A binder for this site has to pair with the exposed edge of a β-strand, satisfying backbone hydrogen-bonding groups while fitting its side chains to a surface of mixed polar and nonpolar character. The target is a copper acquisition factor BIM1-like domain-containing protein from Hypocreales, and the binder is a 67-residue miniprotein. However plausible they look, the structures and binding effects described here are all computed, and none has been measured.

Target sequence: MRSFIAIVALAGIASAHFRLKYPPTVGFEDDKEDTAPCGGFTPDLSKSDLPDFHTEGDAVAVRLSHPQSKWLFRVTTDPADDKSWEQIYPIVLQSGLGDFCLPALTVPDKYAGKKGVLSIVSSAVDGLLYQTAAVAVQAGSGLLAVLGGLWLL

Starting binder: QGKVEIRLYPASGPNVQVIVRVGDEVRALNVDLRNEEIKKVLDKLEENPDEYEKYFDELEKLVLEEQ

Predicted structure:
């Protein structure tokens, strides 16, 4: 009885959670990604080597493993304060699995010179999932935004 | 301008990412330009921004049927 092809390599379903490709994630654990606000991780803003993220635009890249998702983009300088998160881009409805890159996501100028948390929240069939990156916000434009994003990865 | 903004970005391999923004609504889709039917519908989307929902919905259907 070979008919259960079936058994459906059900394994394909198990990789359902989205990944943050850029900026570098604070961390990823599949079992914790549904934990608000930072996917089960505590961003460390005291680090001296945080990647820059420019107010006039830098790239954000994610990988969707579902047929559809909505994307919410938020920023804060205090991730422990639920009221501090600011939405910085309209909600995106992505159709089709695969990579999504926003090549020139802007951040409000008031964050320039501060360390902050960039948060990407997905809303898909697997519920709300959270990824974050700790960044040093800088005035100006990012090199990747000028060069059209991360497509060269 | 508050108009329909359609942008195409290179994506992985043969794909192009299509982003449509109308005010506070943004829709995104990766399309494979090797698919001739997709190419034709994408051309119609770009030529007819006032009918973007029609052609974006057609693209979306084609993409989701292949996945």
């Amino acid at each position: 009885m070979r008919s259960f092809i079936a058994i459906v390599a059900l394994a394909g379903i198990a990789s359902a959670h989205f990944r943050l490709k850029y900026p570098p994630t604070v961390g990823f654990e599949d079992d914790k990604e549904d934990t608000a606000p930072c996917g089960g991780f505590t961003p460390d803003l005291s680090k001296s080597d945080l990647p820059d993220f420019h107010t006039e635009g830098d790239a954000v890249a994610v990988r969707l493993s579902h047929p559809q998702s909505k994307w919410l983009f938020r920023v804060t300088t205090d991730p422990a304060d639920d009221k501090s998160w600011e939405q910085i881009y309209p909600i995106v409805l992505q159709s089709g699995l695969g990579d999504f890159c926003l090549p020139a996501l802007t951040v409000p100028d008031k964050y320039a010179g501060k360390k902050g948390v960039l948060s990407i929240v997905s809303s898909a069939v697997d519920g709300l999932l959270y990824q974050t990156a700790a960044v040093a916000v800088q005035a100006g434009s990012g090199l990747l935004a000028v060069l059209g994003g991360l497509w060269l990865l | 301008q508050g108009k329909v903004e359609i942008r195409l970005y290179p994506a992985s391999g043969p794909n192009v990412q299509v982003i449509v923004r109308v005010g506070d609504e943004v829709r995104a889709l990766n399309v494979d330009l090797r698919n001739e039917e997709i190419k034709k519908v994408l051309d119609k989307l770009e030529e007819n921004p006032d009918e973007y929902e029609k052609y974006f919905d057609e693209l979306e259907k084609l993409v989701l049927e292949e996945q």

In the starting model, the binder's third strand runs along target L93 and S95, pairing through the backbones of V26 and A28. From the second strand, binder Q17 and I19 lie against target F100, and R21 rests on target P90. The first strand, the second helix and terminal Q67 add further contacts. Every substitution is in the binder, and each candidate is made from, and compared with, the best design so far.

## Candidate 1

I19R/N30G/E60M is far inferior by the score, and no reliable binding arrangement emerges. The substitutions put a charge where I19 covered target F100, remove the N30 side chain that hydrogen-bonded to the backbone of target D99, and replace the E60 carboxylate that bonded to target S95. Any of these could be responsible.

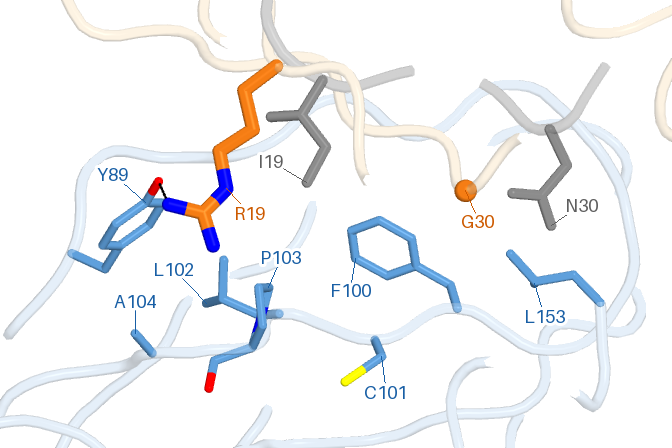
I19R and N30G near target Y89, F100 and L102, with old side chains in gray, new ones in orange and target residues in blue. The close-ups each come from a single predicted structure, whose polar contacts are dashed; a bond that most other predictions lack is treated as absent in the text.

## Candidate 2

By the score, S12R/Q67E is inferior. Arginine turns a hydrogen bond with target D99 into a salt bridge, but brings its charge near target K21. Glutamate at the terminus only grazes target L97, whereas glutamine touched target G96 and L97 and bonded to the L97 backbone. Repulsion and lost contact may outweigh the new ion pair.

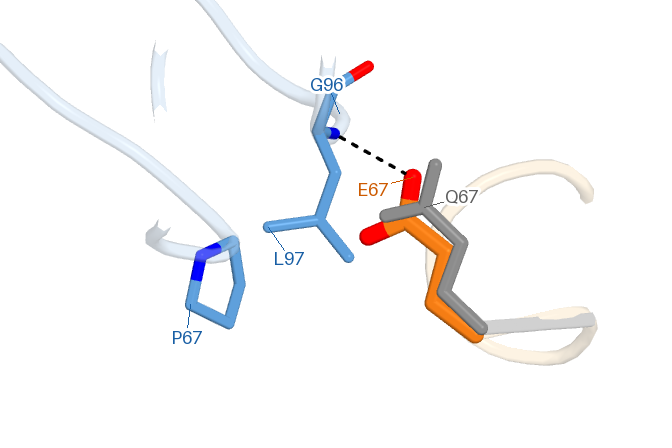
Q67E beside target P67, G96 and L97.

## Candidate 3

A28V/Q67H proves far inferior by the score. Valine keeps the strand pairing and adds contact with target V92, but binder I19 loses target F100, which suggests crowding. Histidine meanwhile finds no lasting partner in place of the glutamine's contacts.

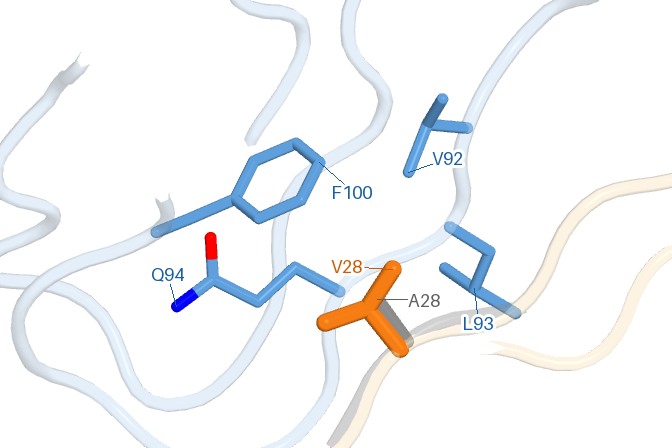
A28V among target V92, Q94 and F100.

## Candidate 4

With P10F/A28N/L64K, the score is far inferior, and the binder cannot be placed confidently. P10 had lain against target W151, A28 against target Q94 and F100, and L64 against target P67. Two of these small or nonpolar side chains become longer and polar, which may suit them poorly, but their effects cannot be separated.

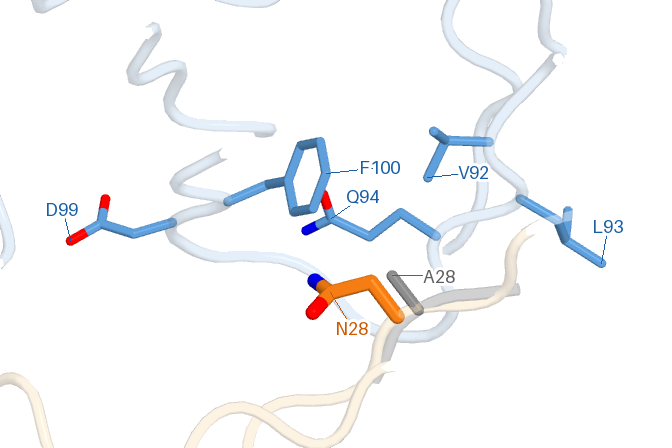
A28N near target V92, Q94 and F100.

## Candidate 5

V26L alone is far inferior by the score. Leucine still meets target Y89, P90 and V92, and even adds a backbone hydrogen bond to target I91. However, binder R21 loses its contact with target P90. The extra bulk probably disturbs the neighboring packing.

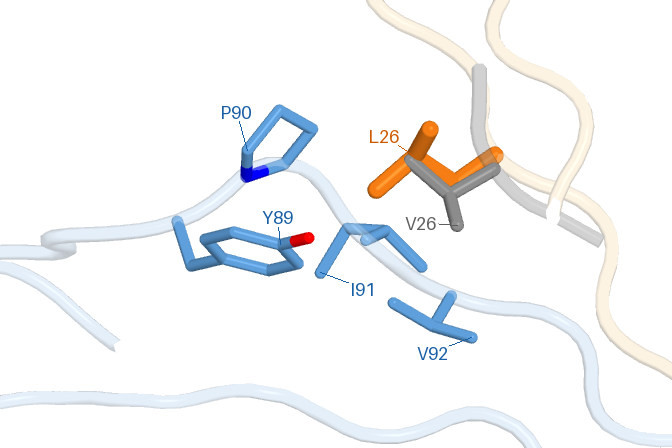
V26L against target Y89, P90, I91 and V92.

## Candidate 6

The score marks Q67L as far inferior. Leucine touches target P67 and L97, but its side chain cannot replace the hydrogen bond to the L97 backbone, and binder L64 loses contact with target P67. A polar amide appears to suit this loop better than a hydrocarbon.

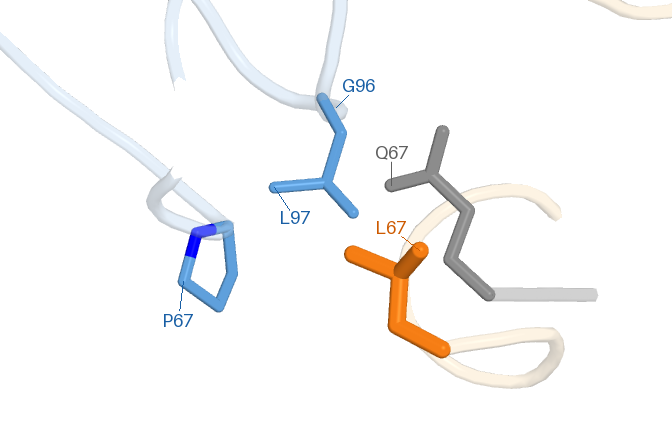
Q67L beside target P67, G96 and L97.

## Candidate 7

N15I is superior by the score and is carried forward. Neither residue at this second-strand position holds a contact with the target, so the interface offers no explanation. Isoleucine favors β-structure more than asparagine does and may steady the strand.

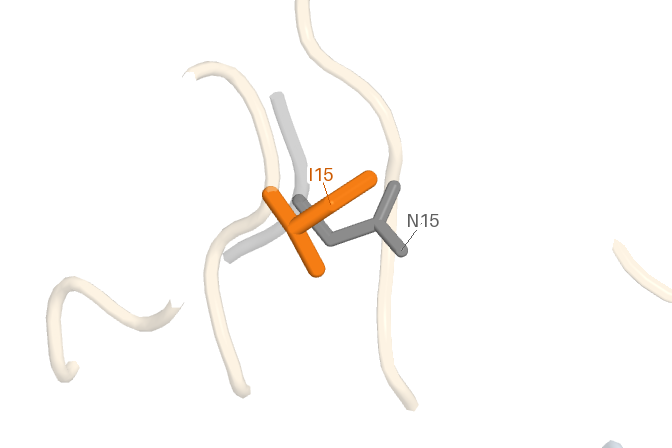
N15I, with no target residue close enough to be drawn.

## Candidate 8

A28L gives a design far inferior by the score. The backbone bonds to target L93 and S95 survive, and leucine touches target Q94 as well as F100. Yet binder I19 again loses target F100, as it did in the valine variant. This isolated substitution suggests that position 28 has little room beyond a methyl group.

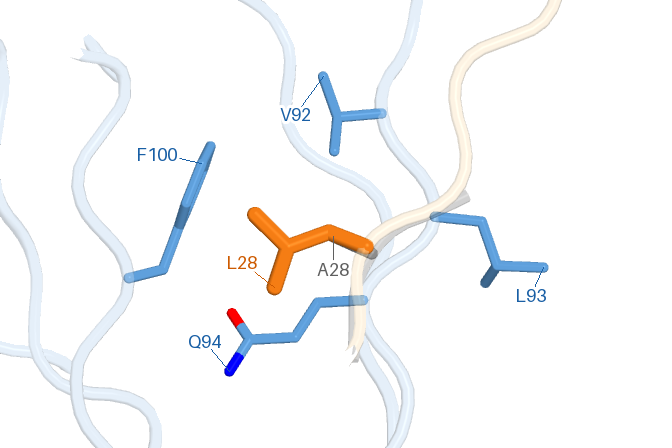
A28L among target V92, Q94 and F100.

## Candidate 9

Judged by the score, Q17M/L64S is far inferior. Methionine preserves packing on target F100 and C101 but gives up the hydrogen bond to the C101 backbone. Serine loses the leucine's light contact with target P67 and G96, and binder Q67 comes away from target G96 and L97. Two polar attachments thus disappear together.

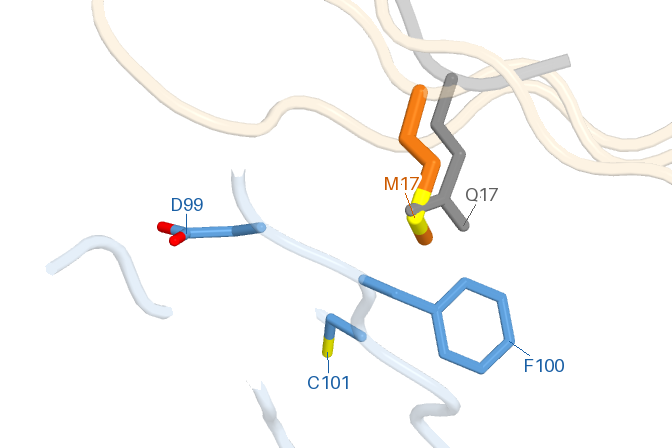
Q17M beside target D99, F100 and C101.

## Candidate 10

R27E/A28E is also far inferior by the score, with no dependable model of the complex. R27 only brushed target L93, whereas A28 sat directly against target F100. Forcing a larger, charged group into that space is a likely cause, although the charge reversal at 27 may contribute.

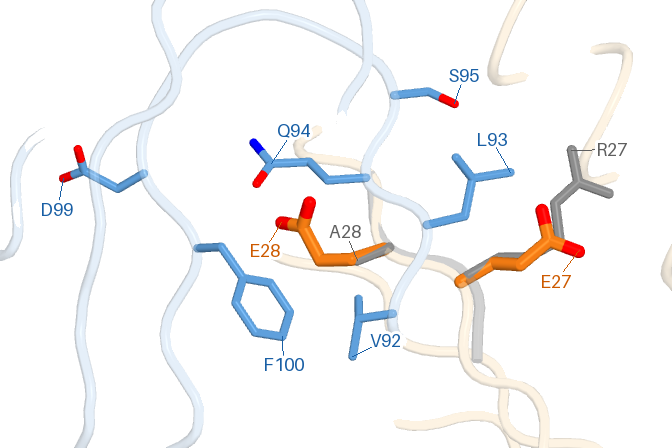
R27E/A28E laid onto the earlier design's pose, near target L93, Q94 and F100.

## Candidate 11

For Y9R/E60I, the result is far inferior by the score, and the binder's position becomes uncertain. Arginine replaces a ring that packed on target P103, while isoleucine removes the group bonded to target S95. Each plausibly mismatches its partner, one by adding charge and the other by losing polarity.

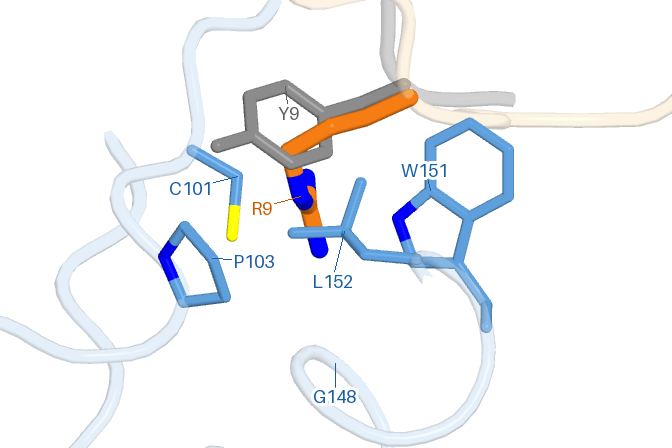
Y9R near target C101, P103 and W151.

## Candidate 12

L29Q/Q67V comes out far inferior by the score and yields no trustworthy complex. L29 had packed on target S95, and a polar replacement could also unsettle the binder's own fold. Valine, like leucine before it, has no amide to offer the backbone of target L97.

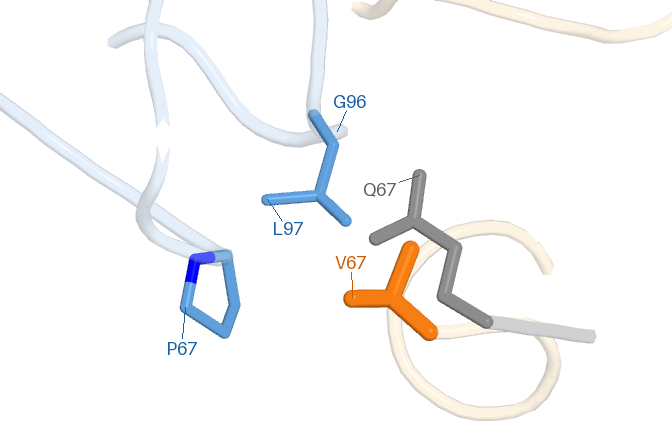
Q67V near target P67, G96 and L97.

## Candidate 13

D24E is essentially equivalent by the score and is not retained. Both acids make only glancing contact with target P90 and I91 from a binder loop. With the charge preserved at the rim of the interface, an extra methylene apparently matters little.

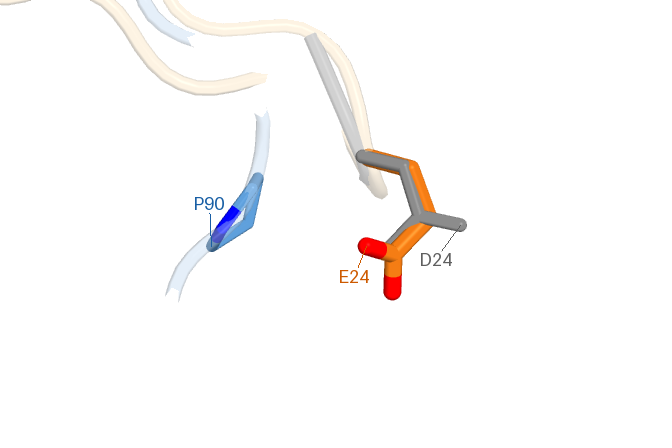
D24E near target P90.

## Candidate 14

The score rates Y9I/E53K superior, and both substitutions join N15I in the best design so far. Isoleucine packs on target P103 as tyrosine did, so an aromatic ring seems unnecessary. Position 53, in the second helix, has no stable target contact before or after. The contacts do not reveal which substitution helps.

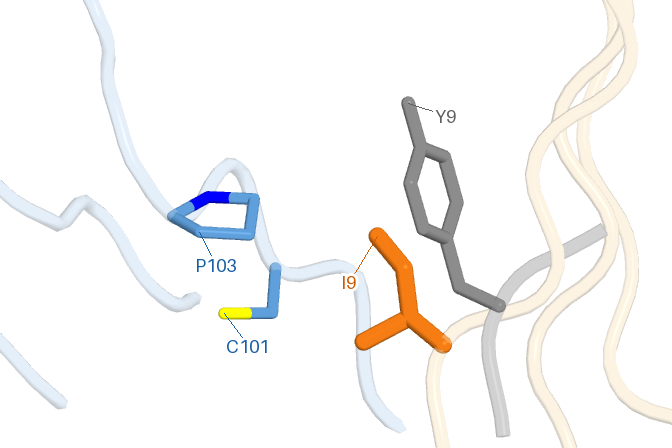
Y9I beside target C101 and P103.

## Candidate 15

On its own, E60I is inferior by the score. Isoleucine retains packing on target S95 but cannot accept a hydrogen bond from its hydroxyl. That bond therefore appears useful. The setback is milder than with Y9R/E60I, hinting that arginine added to the earlier loss, although the parent designs differ.

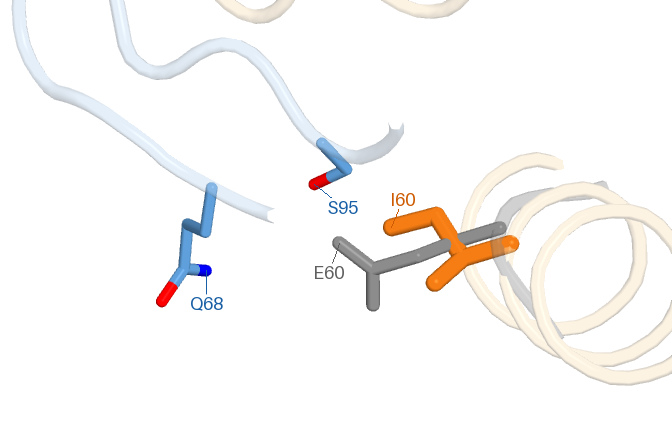
E60I near target Q68 and S95.

## Candidate 16

R7W/V26I is inferior by the score as well. Tryptophan gives up the arginine's slight contact with target P103. Isoleucine keeps the valine's partners, but binder R21 loses target P90, just as with V26L. Since isoleucine shares valine's β-branching, size looks like the common difficulty, though R7W may share the blame.

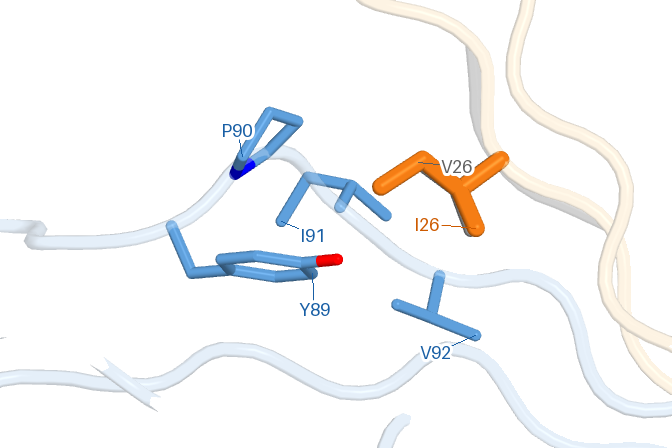
V26I against target Y89, P90, I91 and V92.

## Candidate 17

E60Y/L64E yields a design inferior by the score. Tyrosine still packs on target S95, but its hydrogen bond goes to the backbone of target P67 instead. Glutamate at 64 finds no partner, and binder Q67 releases target G96 and L97. The same release accompanied L64S, so leucine may help position the terminus.

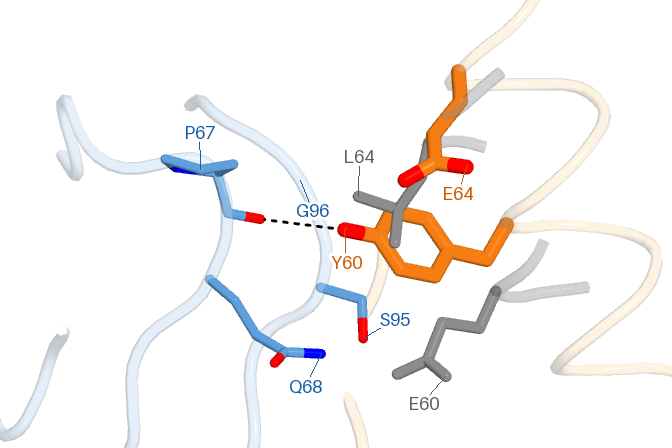
E60Y and L64E near target P67, Q68, S95 and G96.

## Candidate 18

By the score, R7W/R21I/E60L is far inferior, and no convincing complex is predicted. Two arginines are lost, one grazing target P103 and one resting on target P90, along with the carboxylate bonded to target S95. Three hydrophobic replacements at once leave the main cause unresolved.

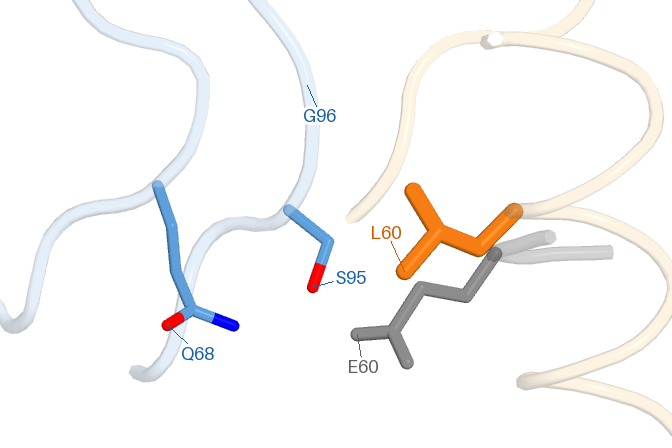
E60L near target Q68, S95 and G96.

## Candidate 19

L8Y/I19M/K44E is superior by the score, and all three substitutions are kept. Methionine maintains the isoleucine's contact with target F100 and extends to target L102. Tyrosine newly brushes target L152, while position 44 in the first helix remains without target contact. A flexible nonpolar chain filling more of this patch is a reasonable explanation, but no candidate isolates it.

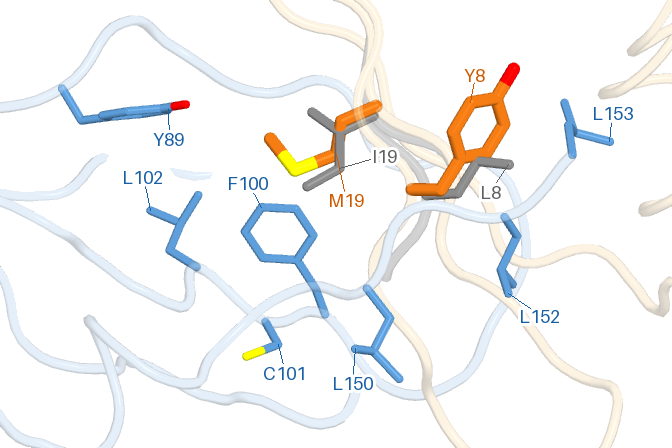
I19M and L8Y near target F100, L102 and L152.

## What the predictions favor

The best design overall carries L8Y/Y9I/N15I/I19M/K44E/E53K. It is far superior to the start by the score, and its interface is predicted with confidence.

Final binder: QGKVEIRYIPASGPIVQVMVRVGDEVRALNVDLRNEEIKKVLDELEENPDEYKKYFDELEKLVLEEQ

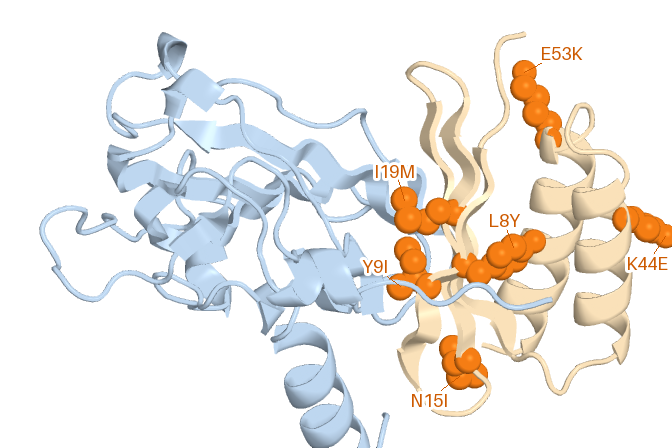
The final complex, with the target in pale blue, the binder in pale orange and side chains that differ from the start as orange spheres.

The predictions favor a closely fitted strand pairing with target L93 and S95, with valine at binder position 26 and alanine at 28. Beside it, they favor nonpolar cover: methionine at 19 over target F100 and L102, isoleucine at 9 on target P103, and leucine at 29 against target S95, with the long R21 side chain resting on target P90.

Around this packing, the favored designs keep specific polar partners. Binder Q17, N30 and Q67 bond to the backbones of target C101, D99 and L97, respectively, and E60 bonds to target Q68 and S95. The evidence is most direct for positions 60 and 67, which were changed singly, and L64 may support the latter.

The models argue against enlarging positions 26 or 28, trading these hydrogen-bonding side chains for hydrocarbons and, less certainly, placing charge against the nonpolar patches. A new contact is no assurance of stronger predicted binding when it displaces a neighboring one.